Swaps in a minibinder against ribosomal RNA large subunit methyltransferase H

Target, bacterial ribosomal RNA large subunit methyltransferase H: MISIIIVSDSSAHFREPVEEYLRRLKGIVEVKVIKPEKSENSALIRQKESQRIRELLEKQRGLVVYCDIGSEILSTESLSEMVEKSKITHPNIIFVVGGAYGVDESILVSSIHKRISFSPMTFPHSLAFLILLEQLYRIEQIRKNTGYHHG

Starting binder: MSEAERDIRLIRAFLRALLRAYRDGAVSAAQALEVVRHLMRQRAGSENGEERRRLLEEFEREFRQ

This is the structural model for those sequences.
């Protein structure tokens, strides 16, 4: 099972493609959405959002992969290998996308197993989520077509 | 509808959403172009390469408006 924990408000801009990717990934990917904390204090936002992420992570078992802008940028092929290898050691793989202000590392440090990025560029959360879904869709297509020529 | 045709429709939906987000100021030009580059990286000399090029041309035309 692939799970996503994301801190996000709903987004009108990307609703259509997000819904279509989720439809195609039904039974493969499960998503849990945390509502962003409202505060002018970014440290408090990170703290409260990270506490909620940790609570969700404690309720399930899996390889925890934090999607962090400054981390190693993975190709689709490398991401596919990571997902397949995770199945050997863990029942699930859990992708975490933090909110606008990132996460509180002190709260999540013991929970995160790996860190990845999809681009050196920072994206709004709703776009980052859509990019993650697109990458997971590509990986599923690779898994189905391991013999190259499938129509 | 073939699987390739379904994928093209999804990419078109993604590009339309991206263009609207750019027009509304929700994403920058640099962010939008990086995502386009990412989406087009699917290439791979496949049977739908012409259709992908056509989608890119449509996006570029709309992006300039």
């Amino acid at each position: 099972m692939i799970s996503i924990i994301i801190v996000s408000d709903s987004s009108a801009h990307f609703r259509e493609p997000v819904e279509e990717y989720l439809r195609r990934l039904k039974g493969i990917v499960e998503v849990k959405v945390i509502k962003p904390e409202k505060s002018e204090n970014s440290a408090l936002i990170r703290q409260k959002e990270s506490q909620r992420i940790r609570e969700l992570l404690e309720k399930q078992r899996g390889l925890v992969v934090y999607c962090d802008i400054g981390s190693e940028i993975l190709s689709t092929e490398s991401l596919s290998e990571m997902v397949e290898k995770s199945k050997i050691t863990h029942p699930n793989i859990i992708f975490v996308v933090g909110g606008a202000y990132g996460v509180d590392e002190s709260i999540l440090v013991s929970s995160i197993h790996k860190r990845i990025s999809f681009s050196p560029m920072t994206f709004p959360h709703s776009l980052a989520f859509l990019i993650l879904l697109e990458q997971l869709y590509r990986i599923e297509q690779i898994r189905k077509n391991t013999g190259y020529h499938h129509g | 509808m073939s699987e390739a045709e379904r994928d093209i429709r999804l990419i078109r939906a993604f590009l339309r959403a991206l263009l609207r987000a750019y027009r509304d100021g929700a994403v920058s030009a640099a962010q939008a172009l990086e995502v386009v580059r990412h989406l087009m990286r699917q290439r791979a000399g496949s049977e739908n390469g012409e259709e992908r090029r056509r989608l890119l041309e449509e996006f570029e035309r709309e992006f300039r408006q």

All structures and binding effects here are computed predictions, which only experiments could confirm.

Design 1. p.Asp24Gln ranks level with the baseline, the starting binder. Asp24, in the binder's first helix, hydrogen-bonds to target His13 and rests against it. Gln keeps the bond without the packing, suggesting that a negative charge is unnecessary here. The baseline stands.

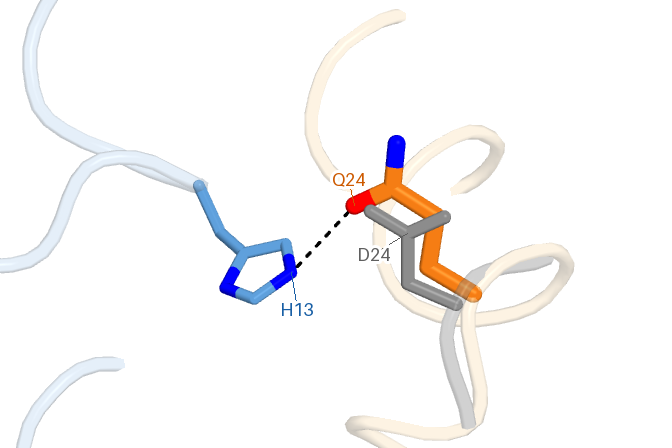
p.Asp24Gln beside target His13, with the old side chain gray, the new one orange and target residues blue. Only one of the repeated predictions is pictured each time, with dashes for its possible hydrogen bonds; only those that persist from model to model count as bonds in the text.

Design 2. p.Glu3Thr is predicted to be tolerated, without gain. Both side chains only graze target Gln141 from the start of the first helix, so little seems to depend on them. Glu3 stays.

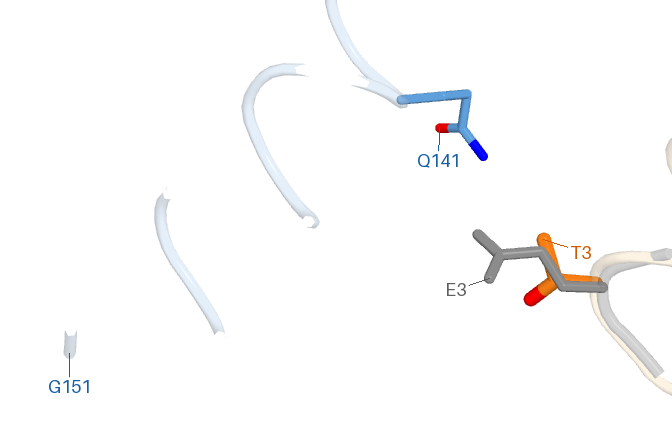
p.Glu3Thr with target Gln141 and Gly151.

Design 3. p.Phe14Pro ranks far lower and is dropped. The binder's Phe14 lies against target Tyr21, Leu130 and Glu134, whereas Pro reaches only target Pro17. Binder Asp7 and Leu18 also lose contacts. Removing the ring probably leaves a hollow, and proline, lacking a backbone NH, may distort the first helix.

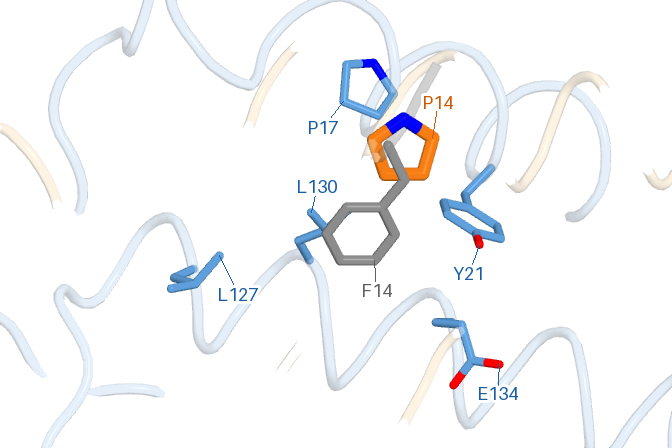
p.Phe14Pro among target Pro17, Tyr21, Leu127, Leu130 and Glu134.

Design 4. With p.Glu3Asp + p.Asp24Gln, predicted affinity is essentially unchanged. The shorter Asp3 loses the faint touch on target Gln141, while Gln24 both bonds to and packs against target His13. Both positions appear to accept similar polar residues, and neither swap is kept.

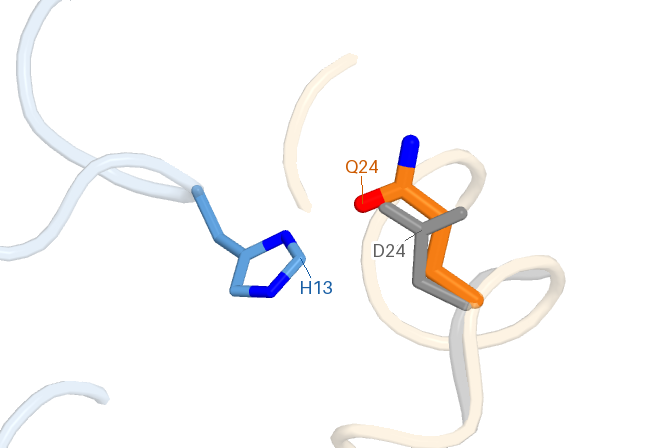
p.Asp24Gln next to target His13.

Design 5. p.Ala13Trp + p.Val27Met comes out behind in the prediction. Binder position 13 moves its contact from target Glu16 to Glu20. In the loop after the first helix, Met27 leaves target Pro124 for target Phe14 and Leu127. Either larger side chain could fit awkwardly, but their effects cannot be separated. Both are discarded.

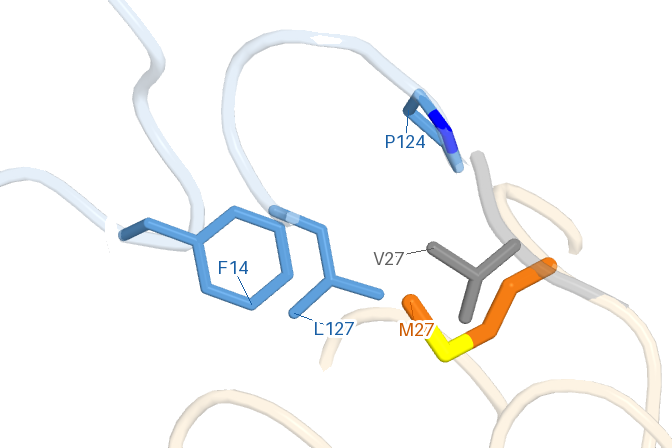
p.Val27Met with target Phe14, Pro124 and Leu127.

Design 6. p.Gln31Arg leaves the ranking about where it was. In the second helix, Arg preserves Gln's packing on target Met121 and Phe123 and its hydrogen bond to the Thr122 backbone, and bonds further to Thr122. Binder Arg6 and Asp7 lose their bonds to target Arg24, perhaps offsetting this. Gln31 remains.

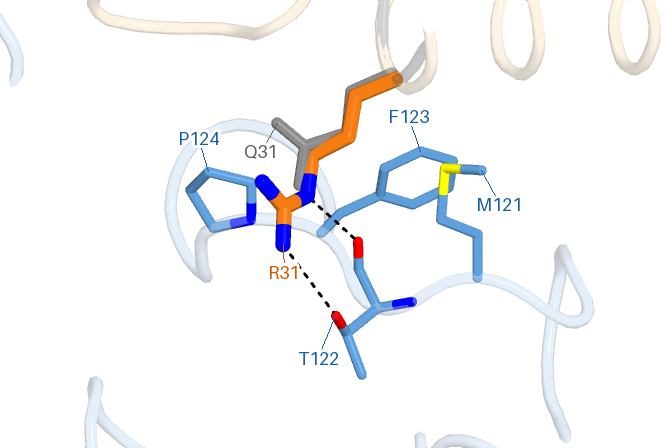
p.Gln31Arg along target Met121, Thr122, Phe123 and Pro124.

Design 7. p.Glu3Asp + p.Leu18His is predicted to be very damaging. Asp3 again loses touch with the target. Leu18, in the first helix, packs on target Leu127, and His contacts both that residue and target Phe14. Since Asp3 was tolerated in design 4, a polar ring in this oily patch is the likelier cause. The pair is rejected.

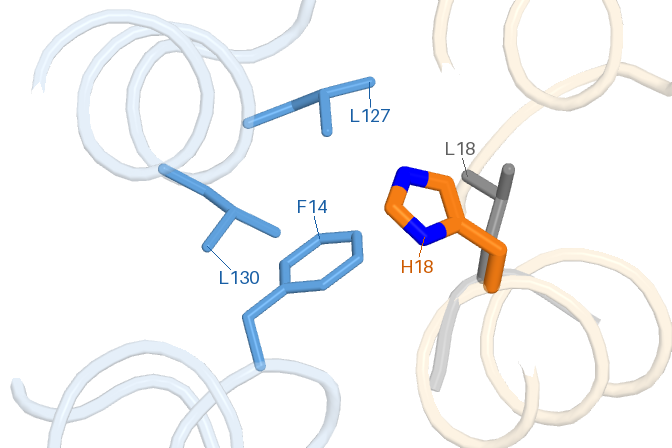
p.Leu18His facing target Phe14, Leu127 and Leu130.

Design 8. For p.Leu18Phe + p.Arg20Leu, predicted affinity is much lower. Phe18 touches target Phe14 and Leu127, while binder Val27 comes away from target Pro124. Binder position 20 only brushes target His13, before and after. Crowding by the ring is plausible, though this pair does not isolate it. The baseline holds.

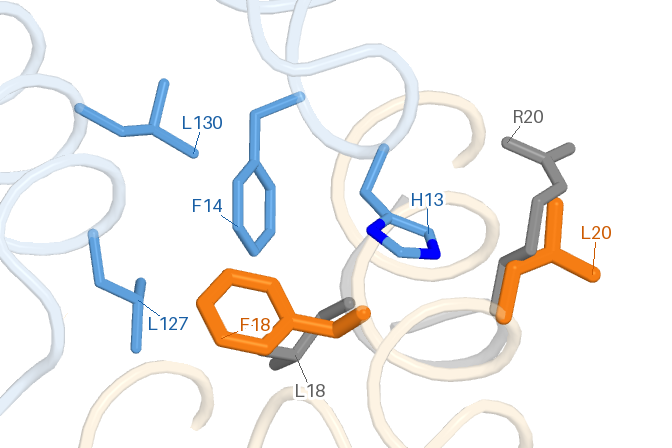
p.Leu18Phe + p.Arg20Leu with target His13, Phe14, Leu127 and Leu130.

Design 9. p.Arg20Gln makes no real difference to the prediction and is not adopted. Like Arg, Gln sits on the first helix at the fringe of target His13, so the positive charge seems dispensable.

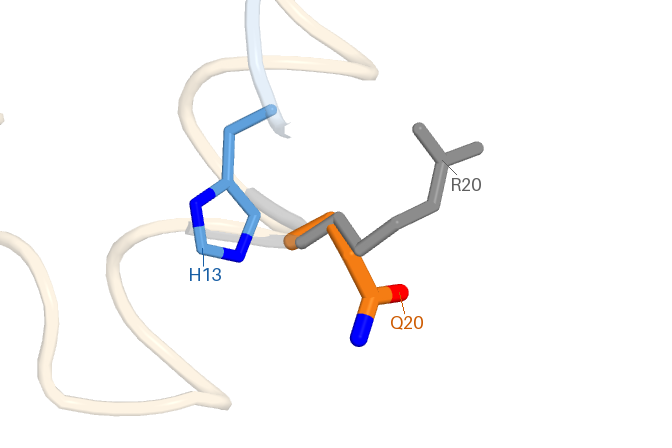
p.Arg20Gln near target His13.

Design 10. p.Ala17Asp ranks lower, and Ala stays. Its methyl group fits against target Phe14 and Pro17. Asp keeps these neighbors and adds target His13, but binder Phe14 loses contact with target Tyr21. A carboxylate probably pays to shed water against such a nonpolar surface.

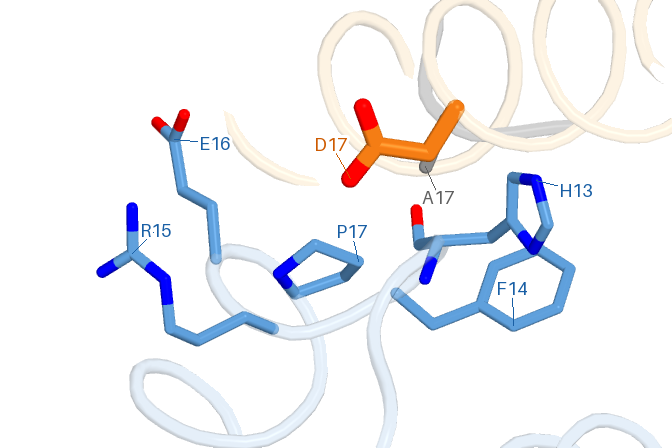
p.Ala17Asp beside target His13, Phe14 and Pro17.

Design 11. p.Leu18Trp falls far behind in the prediction and is set aside. Trp extends beyond target Leu127 to Phe123 and Ile131, while binder Glu34 loses target Ser119 and Phe123, and binder Val35 loses Leu127. The bulky ring appears to displace the second helix's contacts.

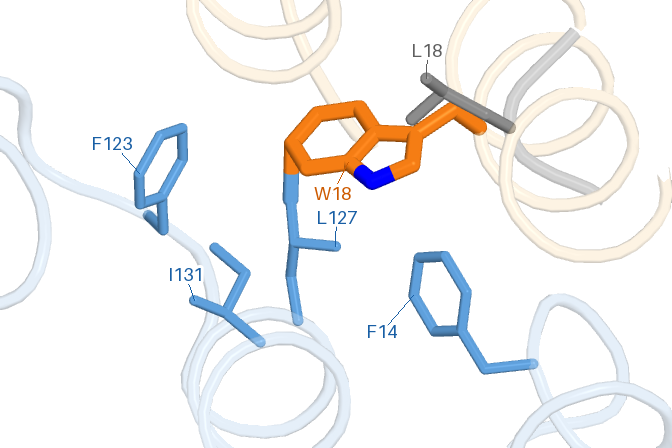
p.Leu18Trp among target Phe14, Phe123, Leu127 and Ile131.

Design 12. p.Phe14His is predicted to be damaging. His still packs on target Tyr21 and Leu130 and hydrogen-bonds to Tyr21, but no longer lies against Glu134. Binder Leu18 also slips off target Leu127. The new bond evidently cannot replace a larger, more hydrophobic ring, so the binder keeps Phe14.

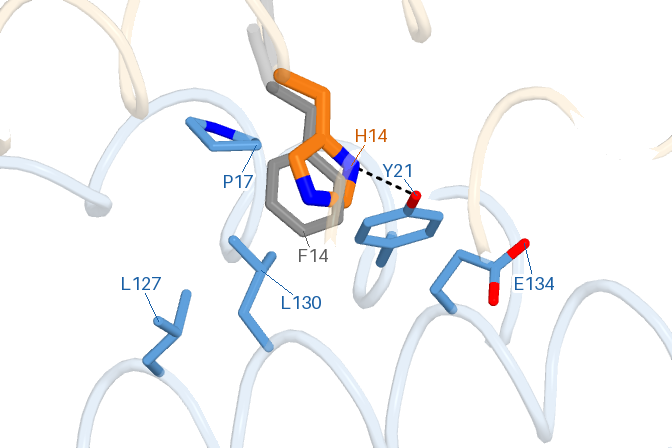
p.Phe14His with target Pro17, Tyr21, Leu127, Leu130 and Glu134.

Design 13. With p.Leu18Tyr, predicted affinity is lower. Tyr adds target Phe14 to the Leu127 contact, but binder Val27, Glu34 and Val35 lose target Pro124, Ser119 and Phe123, respectively. Every ring tried here accompanies a decline, suggesting a space shaped for Leu, which is retained. The contacts do not explain why Tyr costs less.

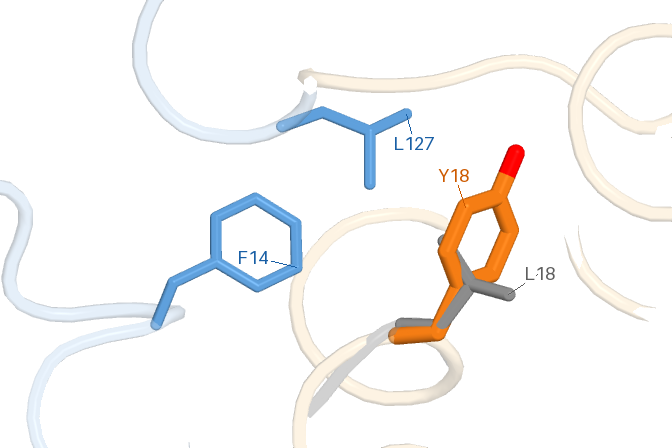
p.Leu18Tyr against target Phe14 and Leu127.

Design 14. p.Ala13Ile ranks higher and becomes the baseline. Ala reaches only target Glu16, while Ile also covers target Pro17, and binder Leu10 gains target Tyr137. The added nonpolar packing along the first helix seems to outweigh the loss of binder Asp7's salt bridge to target Arg24 and binder His38's bond to target Gln135.

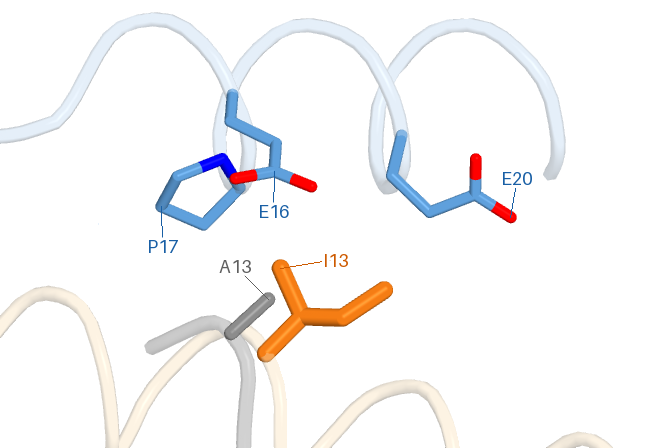
p.Ala13Ile over target Glu16, Pro17 and Glu20.

Design 15. p.Val35Phe + p.Arg52Tyr comes out behind the new baseline in the prediction. In the second helix, Phe35 keeps target Leu127 but trades Phe123 for Ile131, and binder Leu18 loses Leu127. In the third, Tyr52 gives up Arg's salt bridge to target Glu134, along with its proximity to the like-charged target Arg138. Crowding or the lost bridge could be responsible, and neither swap is kept.

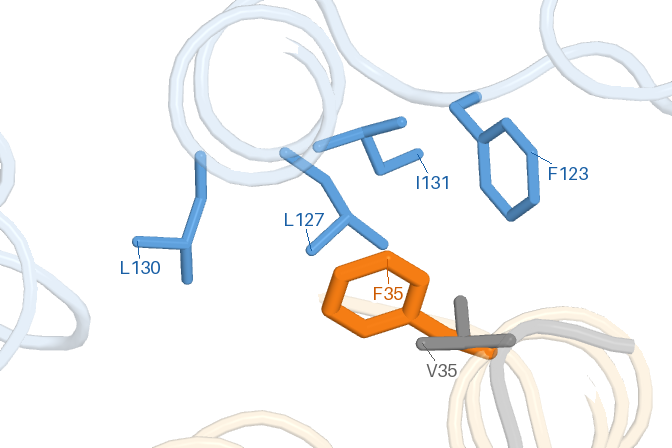
p.Val35Phe with target Phe123, Leu127, Leu130 and Ile131.

Design 16. p.Arg6Glu + p.His38Arg is predicted to be advantageous. In the first helix, Arg6 makes a backbone hydrogen bond with target Arg24 but puts like charges together, whereas Glu forms a salt bridge. In the second, His38 only skims target Leu74, Ile131 and Gln135, whereas the longer Arg packs on target Phe118 and hydrogen-bonds to its backbone and to Gln135. Binder Arg52 loses its bridge to target Glu134. Either swap could supply the gain, and both enter the baseline.

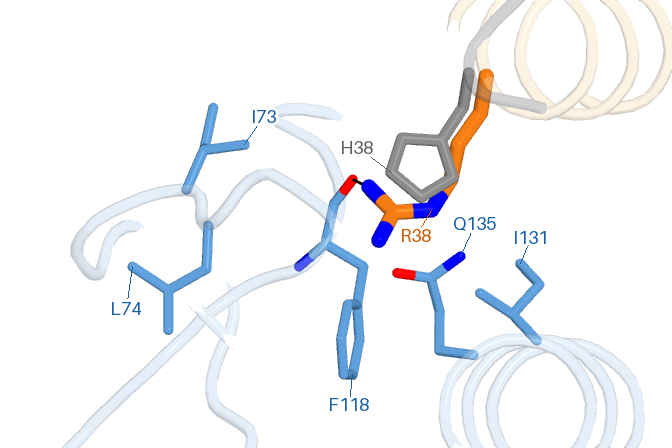
p.His38Arg among target Leu74, Phe118, Ile131 and Gln135.

Design 17. p.Arg54Ala ranks alongside that baseline. Neither residue at this third-helix position makes lasting contact with the target, which fits the lack of change. Arg54 stays.

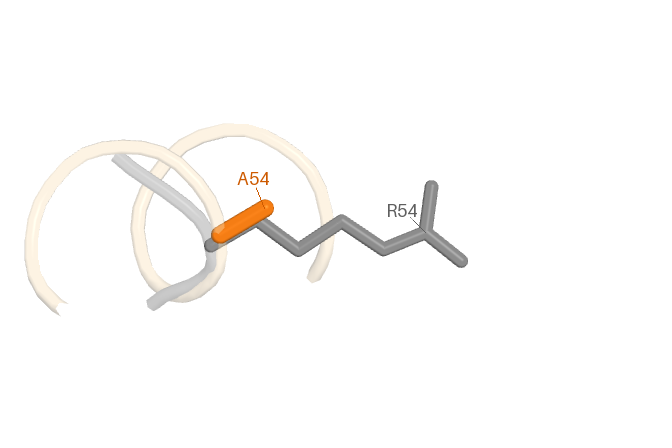
p.Arg54Ala, with no target residue near enough to be drawn.

Design 18. p.Ala17Asp + p.Ala29Glu ranks far lower and is rejected. Asp17 again places a charge against target Phe14 and Pro17, while position 29, in the second helix, stays clear of the target either way. Asp17 probably contributes, given design 10, but the steeper fall could reflect Glu29 or the changed baseline.

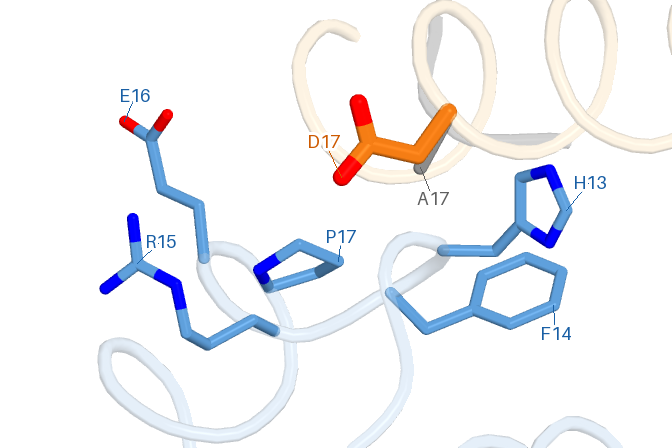
p.Ala17Asp next to target His13, Phe14 and Pro17.

The best overall is design 16, carrying p.Arg6Glu + p.Ala13Ile + p.His38Arg. It ranks above the starting binder, and its interface is predicted with confidence.

Final binder: MSEAEEDIRLIRIFLRALLRAYRDGAVSAAQALEVVRRLMRQRAGSENGEERRRLLEEFEREFRQ

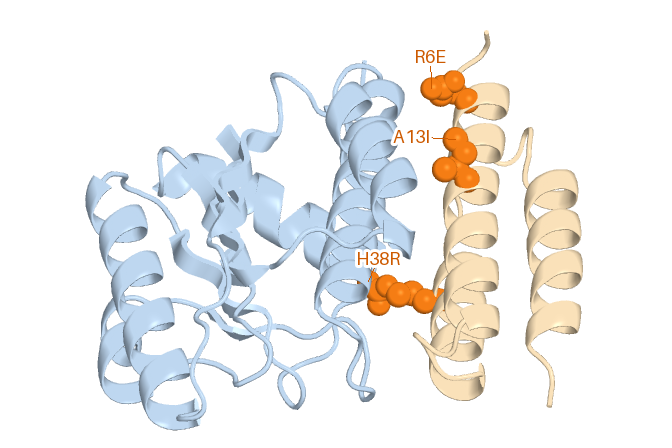
The final complex, with the target pale blue, the binder pale orange and the side chains changed from the start as orange spheres.

The predictions favor a closely fitted nonpolar center. On the binder's first helix, that means Phe14 against target Leu127, Leu130 and Glu134, Leu18 and a small Ala17 against target Phe14, and a branched Ile13 over target Pro17. Binder Leu10 covers target Tyr21 and Tyr137, and binder Val35 meets target Phe123 and Leu127, though neither was varied alone.

Around this center, the predictions favor an acid at binder position 6 facing target Arg24, together with Arg38 reaching target Phe118 and Gln135. Binder positions 24 and 31 accept alternative polar residues that preserve the bonds to target His13 and Thr122, and the swaps tolerated at 3, 20 and 54 offer no gain. They disfavor rings at binder position 18, Asp at 17, and Pro or His at 14, even when these make new contacts.